Scientist: How does a nanobody grip a surface where greasy helix side chains lie beside a strand carrying charged groups and exposed backbone? That is the problem at this site on a type II toxin-antitoxin system HicA family toxin from Actinomycetes.

The target sequence is: MPVPSQPAHLSKHQRSTLRQIFQHPAGHNIGWRAVLSLLAAVGSAEERHDGKVAVTIGAQTEYFEPPRHKDITTQAVVNLRRMLTQTGYRADAAKPPAGSAP

The starting nanobody is: QVQLVETGGGLVQTGGSLRLSCKASGRTFFMLTMGWFRQAPGKERDFVAKIKPFKGTTTYADSVKGRFTISRDNASNMVYLLMNNLKPEDTAVYYCAASRSINLVEIGPSAYDYWGQGTQVTVSS

A model of the two together, with the target as the first chain:
């Protein structure tokens, strides 16, 4: 897999959302809109007819339920963290060493 | 669940300007990719411009680049198309369209989920 030549350009707000996703314990106050904004920079998202959202980061696609309230669930945070880690993202927004990712 | 209504069409002379407006219903406007298409009589519906949510990255058809500007206002759920230096070949029905994909790459009409009724733009010689 080719190494990206440039890191994604994240806004201050997007970097904050990324840090929140990587916090331990998993945050309770990570907003769905903030996640979608981050995905506009690091991946993609598409709302399906069944109401689920297909989230793609790198080569991985997972399906998320939009939250009933504004904040995502702990399980969604854990899933997003795993997807971001496998693509090479970390809490400090620095790109990790070049990808031997799966 | 999203309804789109275009306004601002009309008759204008070559070299003139028009601004089209599209009002979107619903609370999901903020995450939609918005676009404008046009259809001349007897022709297929052609891509004009699109604007992604969040960053607001724009893409234009080559034929309108430098003359047309797409913009959005999330506070009012509005999308605009400012058309400058209009030519007779710009004569068409203009459609506002929306896609549920936040990172829409495709420019074809099949990639758009919601459509307005269209507004006529006629550019006289």
């Amino acid at each position: 897999m080719p190494v990206p030549s440039q890191p994604a350009h994240l806004s201050k707000h997007q970097r904050s959302t990324l840090r929140q996703i990587f916090q331990h314990p998993a945050g309770h106050n990570i907003g769905w809109r903030a996640v979608l904004s981050l995905l506009a920079a690091v991946g993609s998202a598409e709302e399906r007819h069944d109401g689920k959202v297909a989230v793609t980061i790198g080569a991985q696609t997972e399906y998320f339920e939009p939250p009933r309230h504004k904040d995502i669930t702990t399980q969604a945070v854990v899933n997003l963290r795993r997807m971001l880690t496998q693509t090479g993202y970390r809490a400090d927004a620095a790109k990790p060493p070049a990808g031997s990712a799966p | 669940q999203v309804q789109l209504v275009e306004t601002g069409g009309g008759l204008v002379q070559t070299g003139g300007s028009l601004r089209l407006s599209c009002k979107a219903s619903g609370r999901t406007f903020f995450m939609l990719t918005m676009g404008w298409f046009r259809q001349a009589p007897g022709k297929e519906r052609d891509f004009v411009a699109k604007i992604k949510p969040f960053k607001g990255t724009t893409t234009y058809a080559d034929s309108v680049k430098g003359r047309f500007t797409i913009s959005r206002d999330n506070a009012s759920n509005m999308v605009y198309l400012l058309m400058n230096n209009l030519k007779p070949e710009d004569t068409a029905v203009y459609y506002c369209a929306a896609s549920r994909s936040i990172n829409l790459v495709e420019i074809g009409p099949s990639a758009y989920d919601y459509w307005g009724q269209g507004t006529q733009v006629t550019v006289s010689s």

Colleague: Every structure here, and every gain or loss in binding, is computed rather than measured. Numbering runs sequentially along each chain, without an antibody scheme. Initially, binder Phe30 and Met31 in CDR1 and Phe54 in CDR2 rest on the target helix, while Arg100, Ile102 and Asn103 in CDR3 follow the neighbouring strand. Each variant is compared with the parent sequence, the best design so far.

Scientist: Is N103K an upgrade over the starting design?

Colleague: No, it's a predicted downgrade. Binder Asn103 hydrogen-bonds to the backbone of target Gly43 and leans on Ser44. With lysine, no reliable binding arrangement emerges, so contacts can't explain the loss.

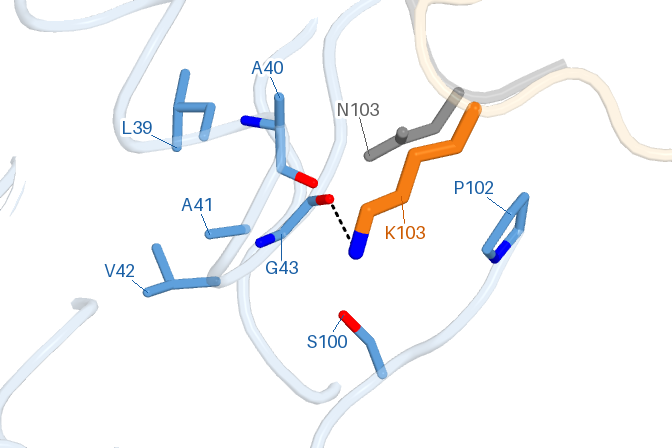
N103K near target Ala40 and Gly43, with the old side chain gray, the new one orange and target residues blue. Throughout, dashed lines are the polar contacts of just the one model drawn; the description keeps to bonds found in a majority of the models.

Scientist: Does I102M hurt or help binding?

Colleague: It's predicted to help greatly, and joins the parent sequence. Both residues pair backbone to backbone with target Ala45 and contact Leu39 and Ala40. Methionine trades target Ser44 for Leu36, suggesting that its longer, unbranched chain better reaches the helix's hydrophobic face.

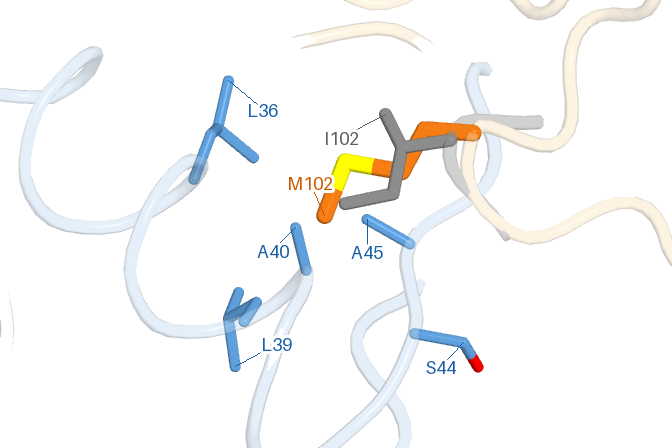
I102M beside target Leu36, Leu39, Ala40 and Ala45.

Scientist: Suppose I claim F30L binds better than the parent sequence. Do you agree?

Colleague: I agree, it's predicted to bind better, and it is kept. Binder Phe30 contacts target Arg33 and Leu36, whereas leucine retains only Arg33. However, binder Met31 gains target Ala45 and Glu46, and framework Gln1 reaches target Glu47. The smaller side chain may let CDR1 settle toward the strand.

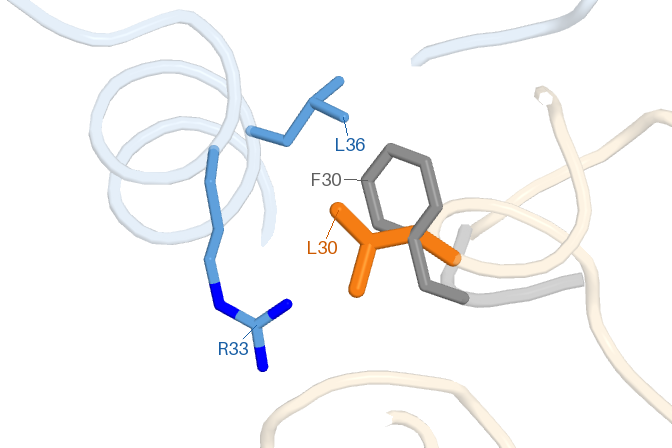
F30L beside target Arg33 and Leu36.

Scientist: What happens to binding with T28M+L32S+S101V?

Colleague: It's expected to fall sharply. In CDR1, Met28 still contacts target Glu47 but lacks threonine's hydrogen bond, and Ser32 loses leucine's faint touch there. In CDR3, Val101 presses on target Glu46. Binder Gln1 and Asn103 also lose contacts. This variant alone can't apportion the blame.

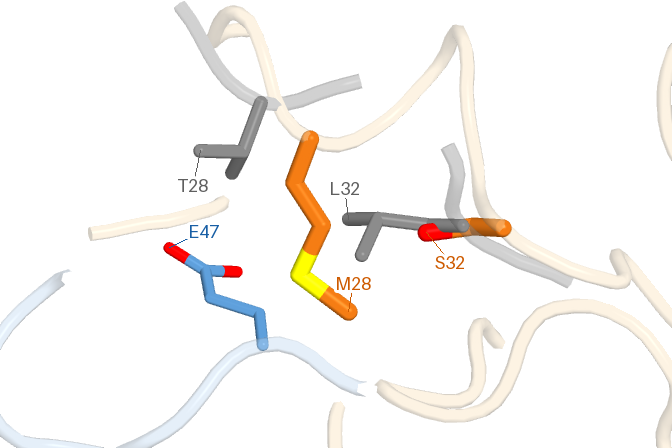
T28M and L32S around target Glu47.

Scientist: Is S101L harmful or helpful to the complex?

Colleague: Harmful, by prediction. Binder Ser101 only grazes target Ala45 and Glu46, while leucine sits against Glu46. Added contact needn't be favorable: a greasy group may keep water from a carboxylate without offering it a partner.

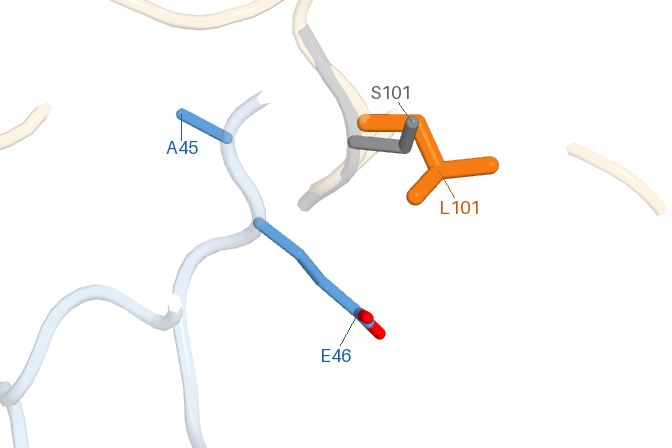
S101L beside target Ala45 and Glu46.

Scientist: Would R27E be an upgrade?

Colleague: No, it's a large predicted downgrade. Arg27 in CDR1 hydrogen-bonds to the backbone of target Pro67. Glutamate's side chain cannot donate that bond and finds no lasting contact. Binder Gln1 loses its packing and Thr28 its hydrogen bond with target Glu47, which a new bond from binder Arg100 to target His49 apparently can't offset.

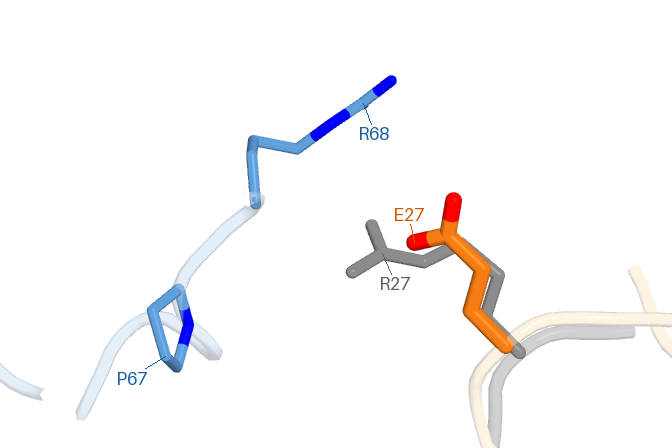
R27E near target Pro67 and Arg68.

Scientist: Tell me whether R100Y hurts or helps.

Colleague: It hurts predicted binding badly. Binder Arg100 forms a salt bridge and a backbone hydrogen bond with target Glu47, and lies against His49. The tyrosine variant cannot be placed with confidence, plausibly because a neutral ring cannot replace the charge pairing.

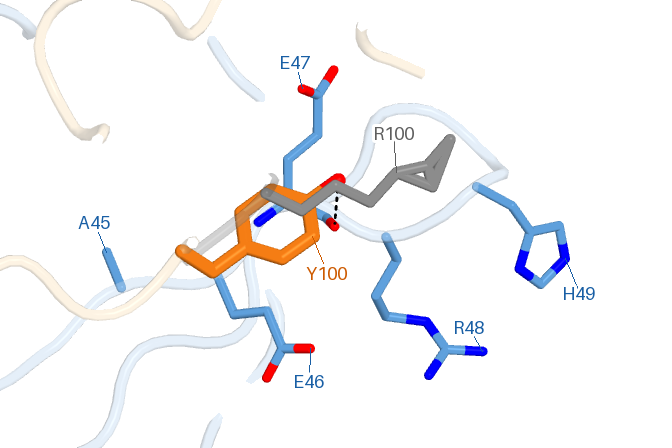
R100Y beside target Glu47, Arg48 and His49.

Scientist: Agree or disagree: S101V alone makes a better binder?

Colleague: I disagree; it's predicted to bind far worse. Like leucine, valine turns serine's glancing contact into packing against target Glu46. This substitution could therefore account for the earlier triple's decline, though that doesn't clear the other two.

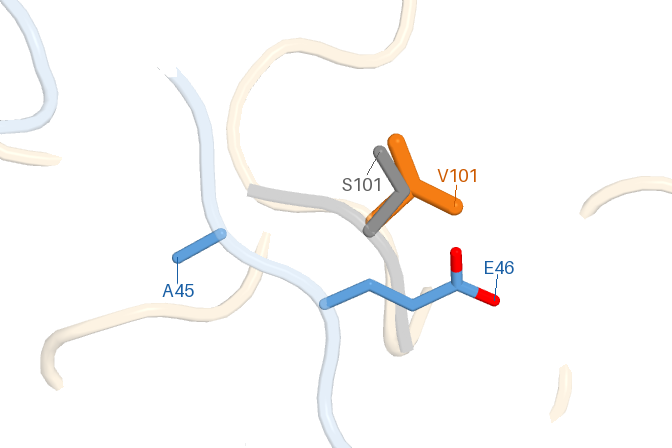
S101V beside target Ala45 and Glu46.

Scientist: Where does binding go with T28M+T57S+N103K?

Colleague: Predicted binding goes up, and all three enter the parent sequence. Binder Met28 gives up threonine's hydrogen bond to target Glu47 but stays against it, adding the nonpolar Val53 and Pro66. Binder Asn103, by now bonded to the backbone of target Ala45, becomes a lysine that bonds to the backbones of Ala40 and Gly43 and contacts Ala40 and Ser44. Position 57 in CDR2 makes no lasting contact either way, and binder Gln1 swaps packing for a backbone hydrogen bond to target Glu47.

N103K alone and T28M in other company fare worse in earlier backgrounds, so context seems to matter, and no single substitution earns the credit.

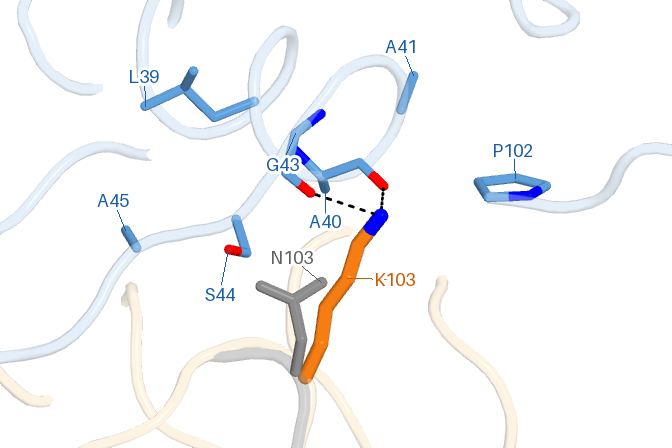
N103K beside target Ala40, Gly43 and Ser44.

Scientist: Is M31I+S101F+Y114N helpful or harmful?

Colleague: Very harmful in the prediction, with no dependable pose. Binder Met31 spans target Leu36, Ala45, Glu46, Glu47 and Val53, and Tyr114 in CDR3 hydrogen-bonds to Glu47. Branching at 31, bulk at the lightly touching 101 or shorter reach at 114 could each contribute.

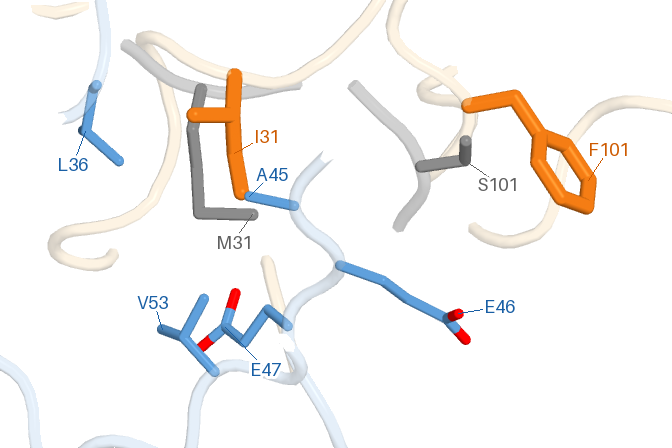
M31I and S101F near target Leu36, Glu46 and Val53.

Scientist: Is R100Y an upgrade on this newer parent sequence?

Colleague: No, it's again a steep predicted downgrade. Binder Arg100 now supplements its hold on target Glu47 with hydrogen bonds to His49 and the Arg48 backbone. Tyrosine probably cannot serve so many partners, and the variant's placement is again uncertain.

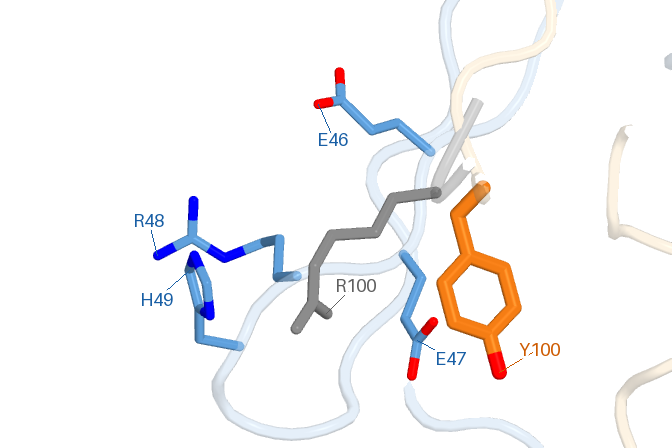
R100Y laid onto the earlier design's pose, near target Glu47, Arg48 and His49.

Scientist: Does the reversion M102I help or hurt?

Colleague: It's predicted to hurt severely. Binder Met102 nestles among target Leu36, Leu39, Ala40, Ser44 and Ala45, whereas isoleucine leaves no convincing arrangement. Methionine is thus favored in both directions, perhaps for its reach and flexibility.

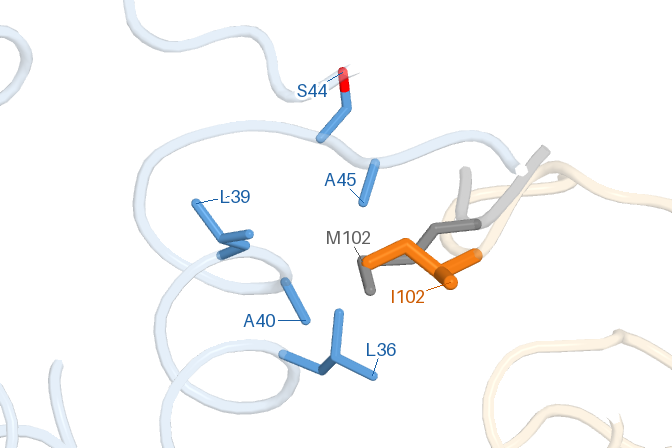
M102I beside target Leu36, Leu39 and Ala45.

Scientist: Take the claim that S101L improves on the current parent sequence. Do you agree?

Colleague: No, its computed binding is far worse. Binder Ser101 still only brushes target Ala45 and Glu46, and this time the leucine variant has no trustworthy pose. A residue can make little contact and still be hard to replace.

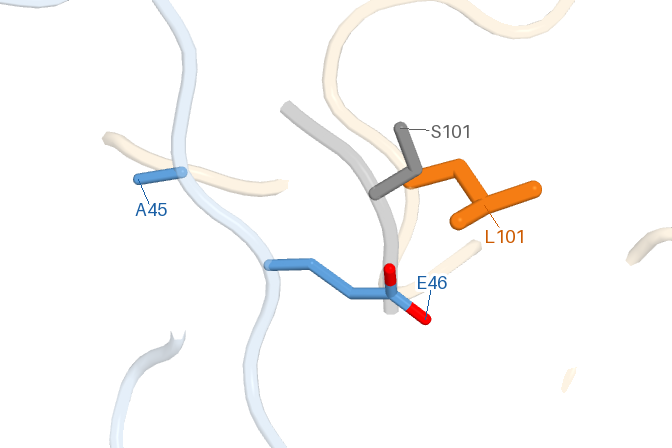
S101L near target Ala45 and Glu46.

Scientist: What does R100K do to binding?

Colleague: It's expected to drop steeply. Lysine keeps the charge but merely skims target Ala45, Glu46, Glu47 and His49, without arginine's salt bridge or hydrogen bonds. Binder Met102 also loses target Leu39. Arginine's flat guanidinium group, with its several donors, seems to matter beyond charge.

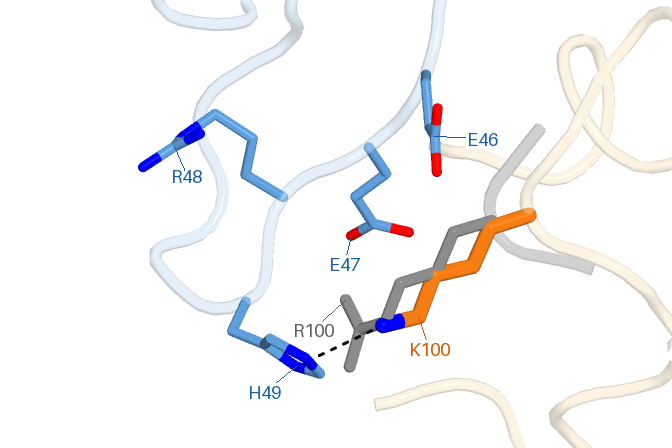
R100K beside target Glu47 and His49.

Scientist: Is R27Y+L32F+Y114T harmful or helpful?

Colleague: Strongly harmful, as modelled. Binder Arg27 now only grazes target Pro67 and Arg68, while tyrosine rests on Pro67 and His69. Binder Phe32 meets target Glu47 more fully than leucine, and binder Asn74 gains a backbone hydrogen bond with target Arg33. But Thr114 loses tyrosine's bond to target Glu47, and binder Gln1 loses its own. Those polar losses may outweigh the gains.

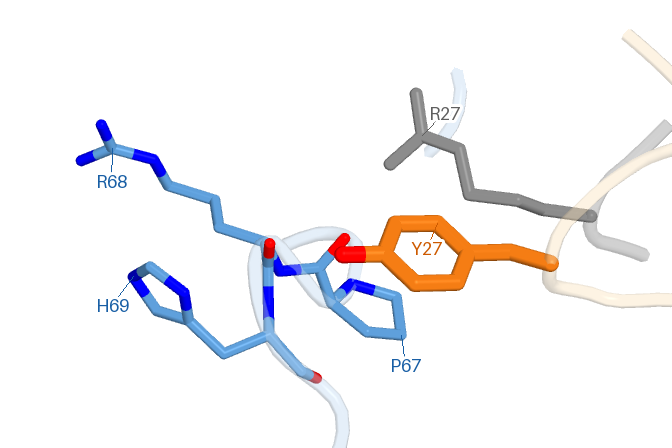
R27Y near target Pro67, Arg68 and His69.

Scientist: Is Y114F by itself an upgrade?

Colleague: No, it's a major predicted downgrade, leaving the pose unresolved. Phenylalanine keeps the ring of binder Tyr114 and removes only the hydroxyl, which points to the hydrogen bond with target Glu47 as important.

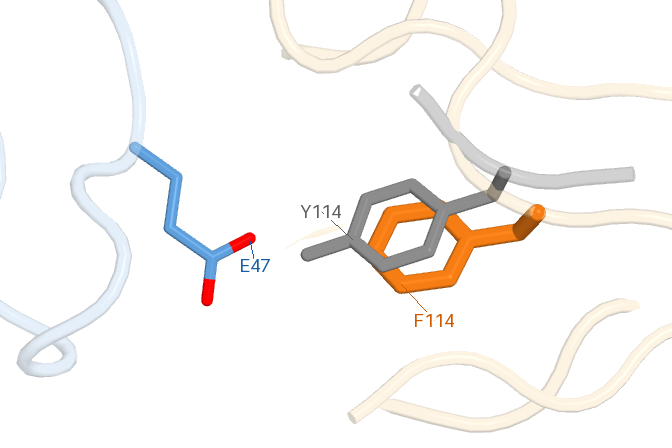
Y114F beside target Glu47.

Scientist: Would M28R+L30P+F54R hurt or help?

Colleague: It's predicted to hurt a great deal, and no reliable complex emerges. Arginines replace binder Met28, against target Glu47, Val53 and Pro66, and binder Phe54, against target Leu36, Ser37 and Ala40. Charge may suit those largely nonpolar patches poorly, and proline may distort CDR1, but the effects can't be separated.

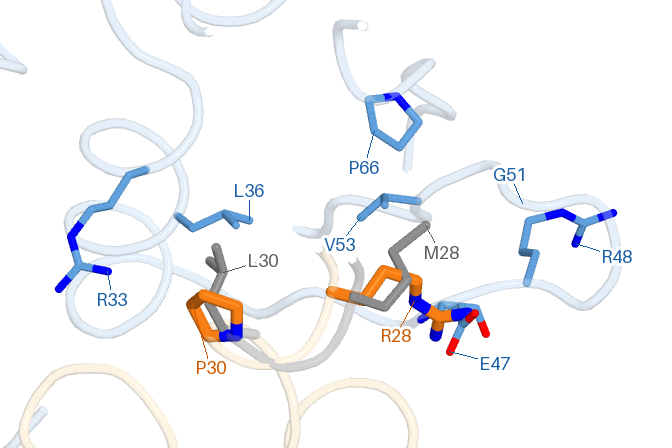
M28R and L30P laid onto the earlier design's pose, near target Leu36, Val53 and Pro66.

Scientist: Agree or disagree: L30Y+F54M+Y114E beats the parent sequence?

Colleague: I disagree; predicted binding is much worse, and the new contacts are uncertain. Binder Glu114 would put a negative charge where tyrosine bonds to target Glu47. Enlarging binder Leu30, which just brushes target Leu36, or removing the Phe54 ring could also cost something.

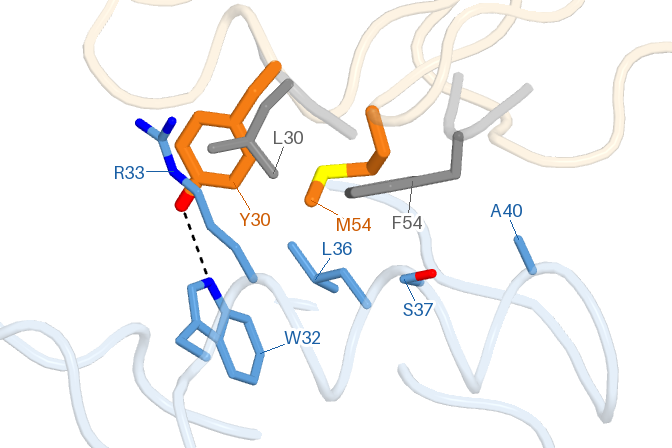
F54M and L30Y near target Arg33, Leu36 and Ala40.

Scientist: What becomes of binding with R27K+L30Y+M31K?

Colleague: It's expected to decline sharply, with no credible pose. Binder Arg27 and Leu30 touch the target lightly, but Met31 lies between its helix and strand. Burying lysine near target Leu36 and Val53 is a plausible cause, though it isn't isolated here.

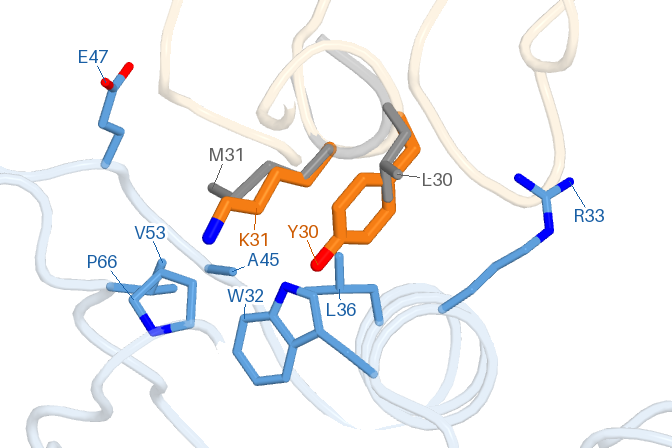
M31K and L30Y laid onto the earlier design's pose, near target Leu36, Ala45 and Val53.

Scientist: Which design comes out best overall?

Colleague: The one carrying T28M+F30L+T57S+I102M+N103K. It's predicted to bind far better than the start, with moderate confidence in its interface.

Its sequence is: QVQLVETGGGLVQTGGSLRLSCKASGRMFLMLTMGWFRQAPGKERDFVAKIKPFKGSTTYADSVKGRFTISRDNASNMVYLLMNNLKPEDTAVYYCAASRSMKLVEIGPSAYDYWGQGTQVTVSS

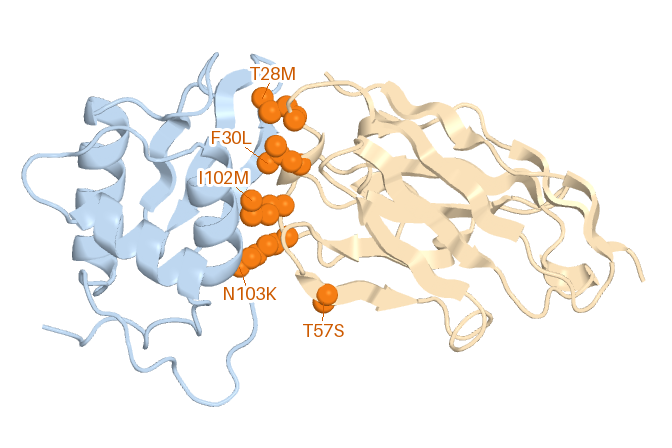
The whole final complex, with the target pale blue, the binder pale orange and side chains that differ from the start as orange spheres.

Scientist: So what does this target want from a binder?

Colleague: The predictions favor hydrophobic packing beside a precise polar network. Binder Met102 reaches target Leu36 and Leu39 while pairing with the Ala45 backbone. Binder Met28, Met31 and Phe54 extend the nonpolar cover, although substitutions there come only in combinations. Target Glu47 is the polar hub, best served by arginine at binder position 100 and tyrosine's hydroxyl at 114. Leucine is favored over phenylalanine at binder position 30, and Lys103 can donate hydrogen bonds to the target backbone, depending on context.

They disfavor larger greasy residues in place of binder Ser101, a negative charge at 27, isoleucine at 102 and, less certainly, charges in the hydrophobic patches. Around target Glu47, they favor keeping the exact hydrogen-bonding groups, even over substitutions as conservative as R100K or Y114F.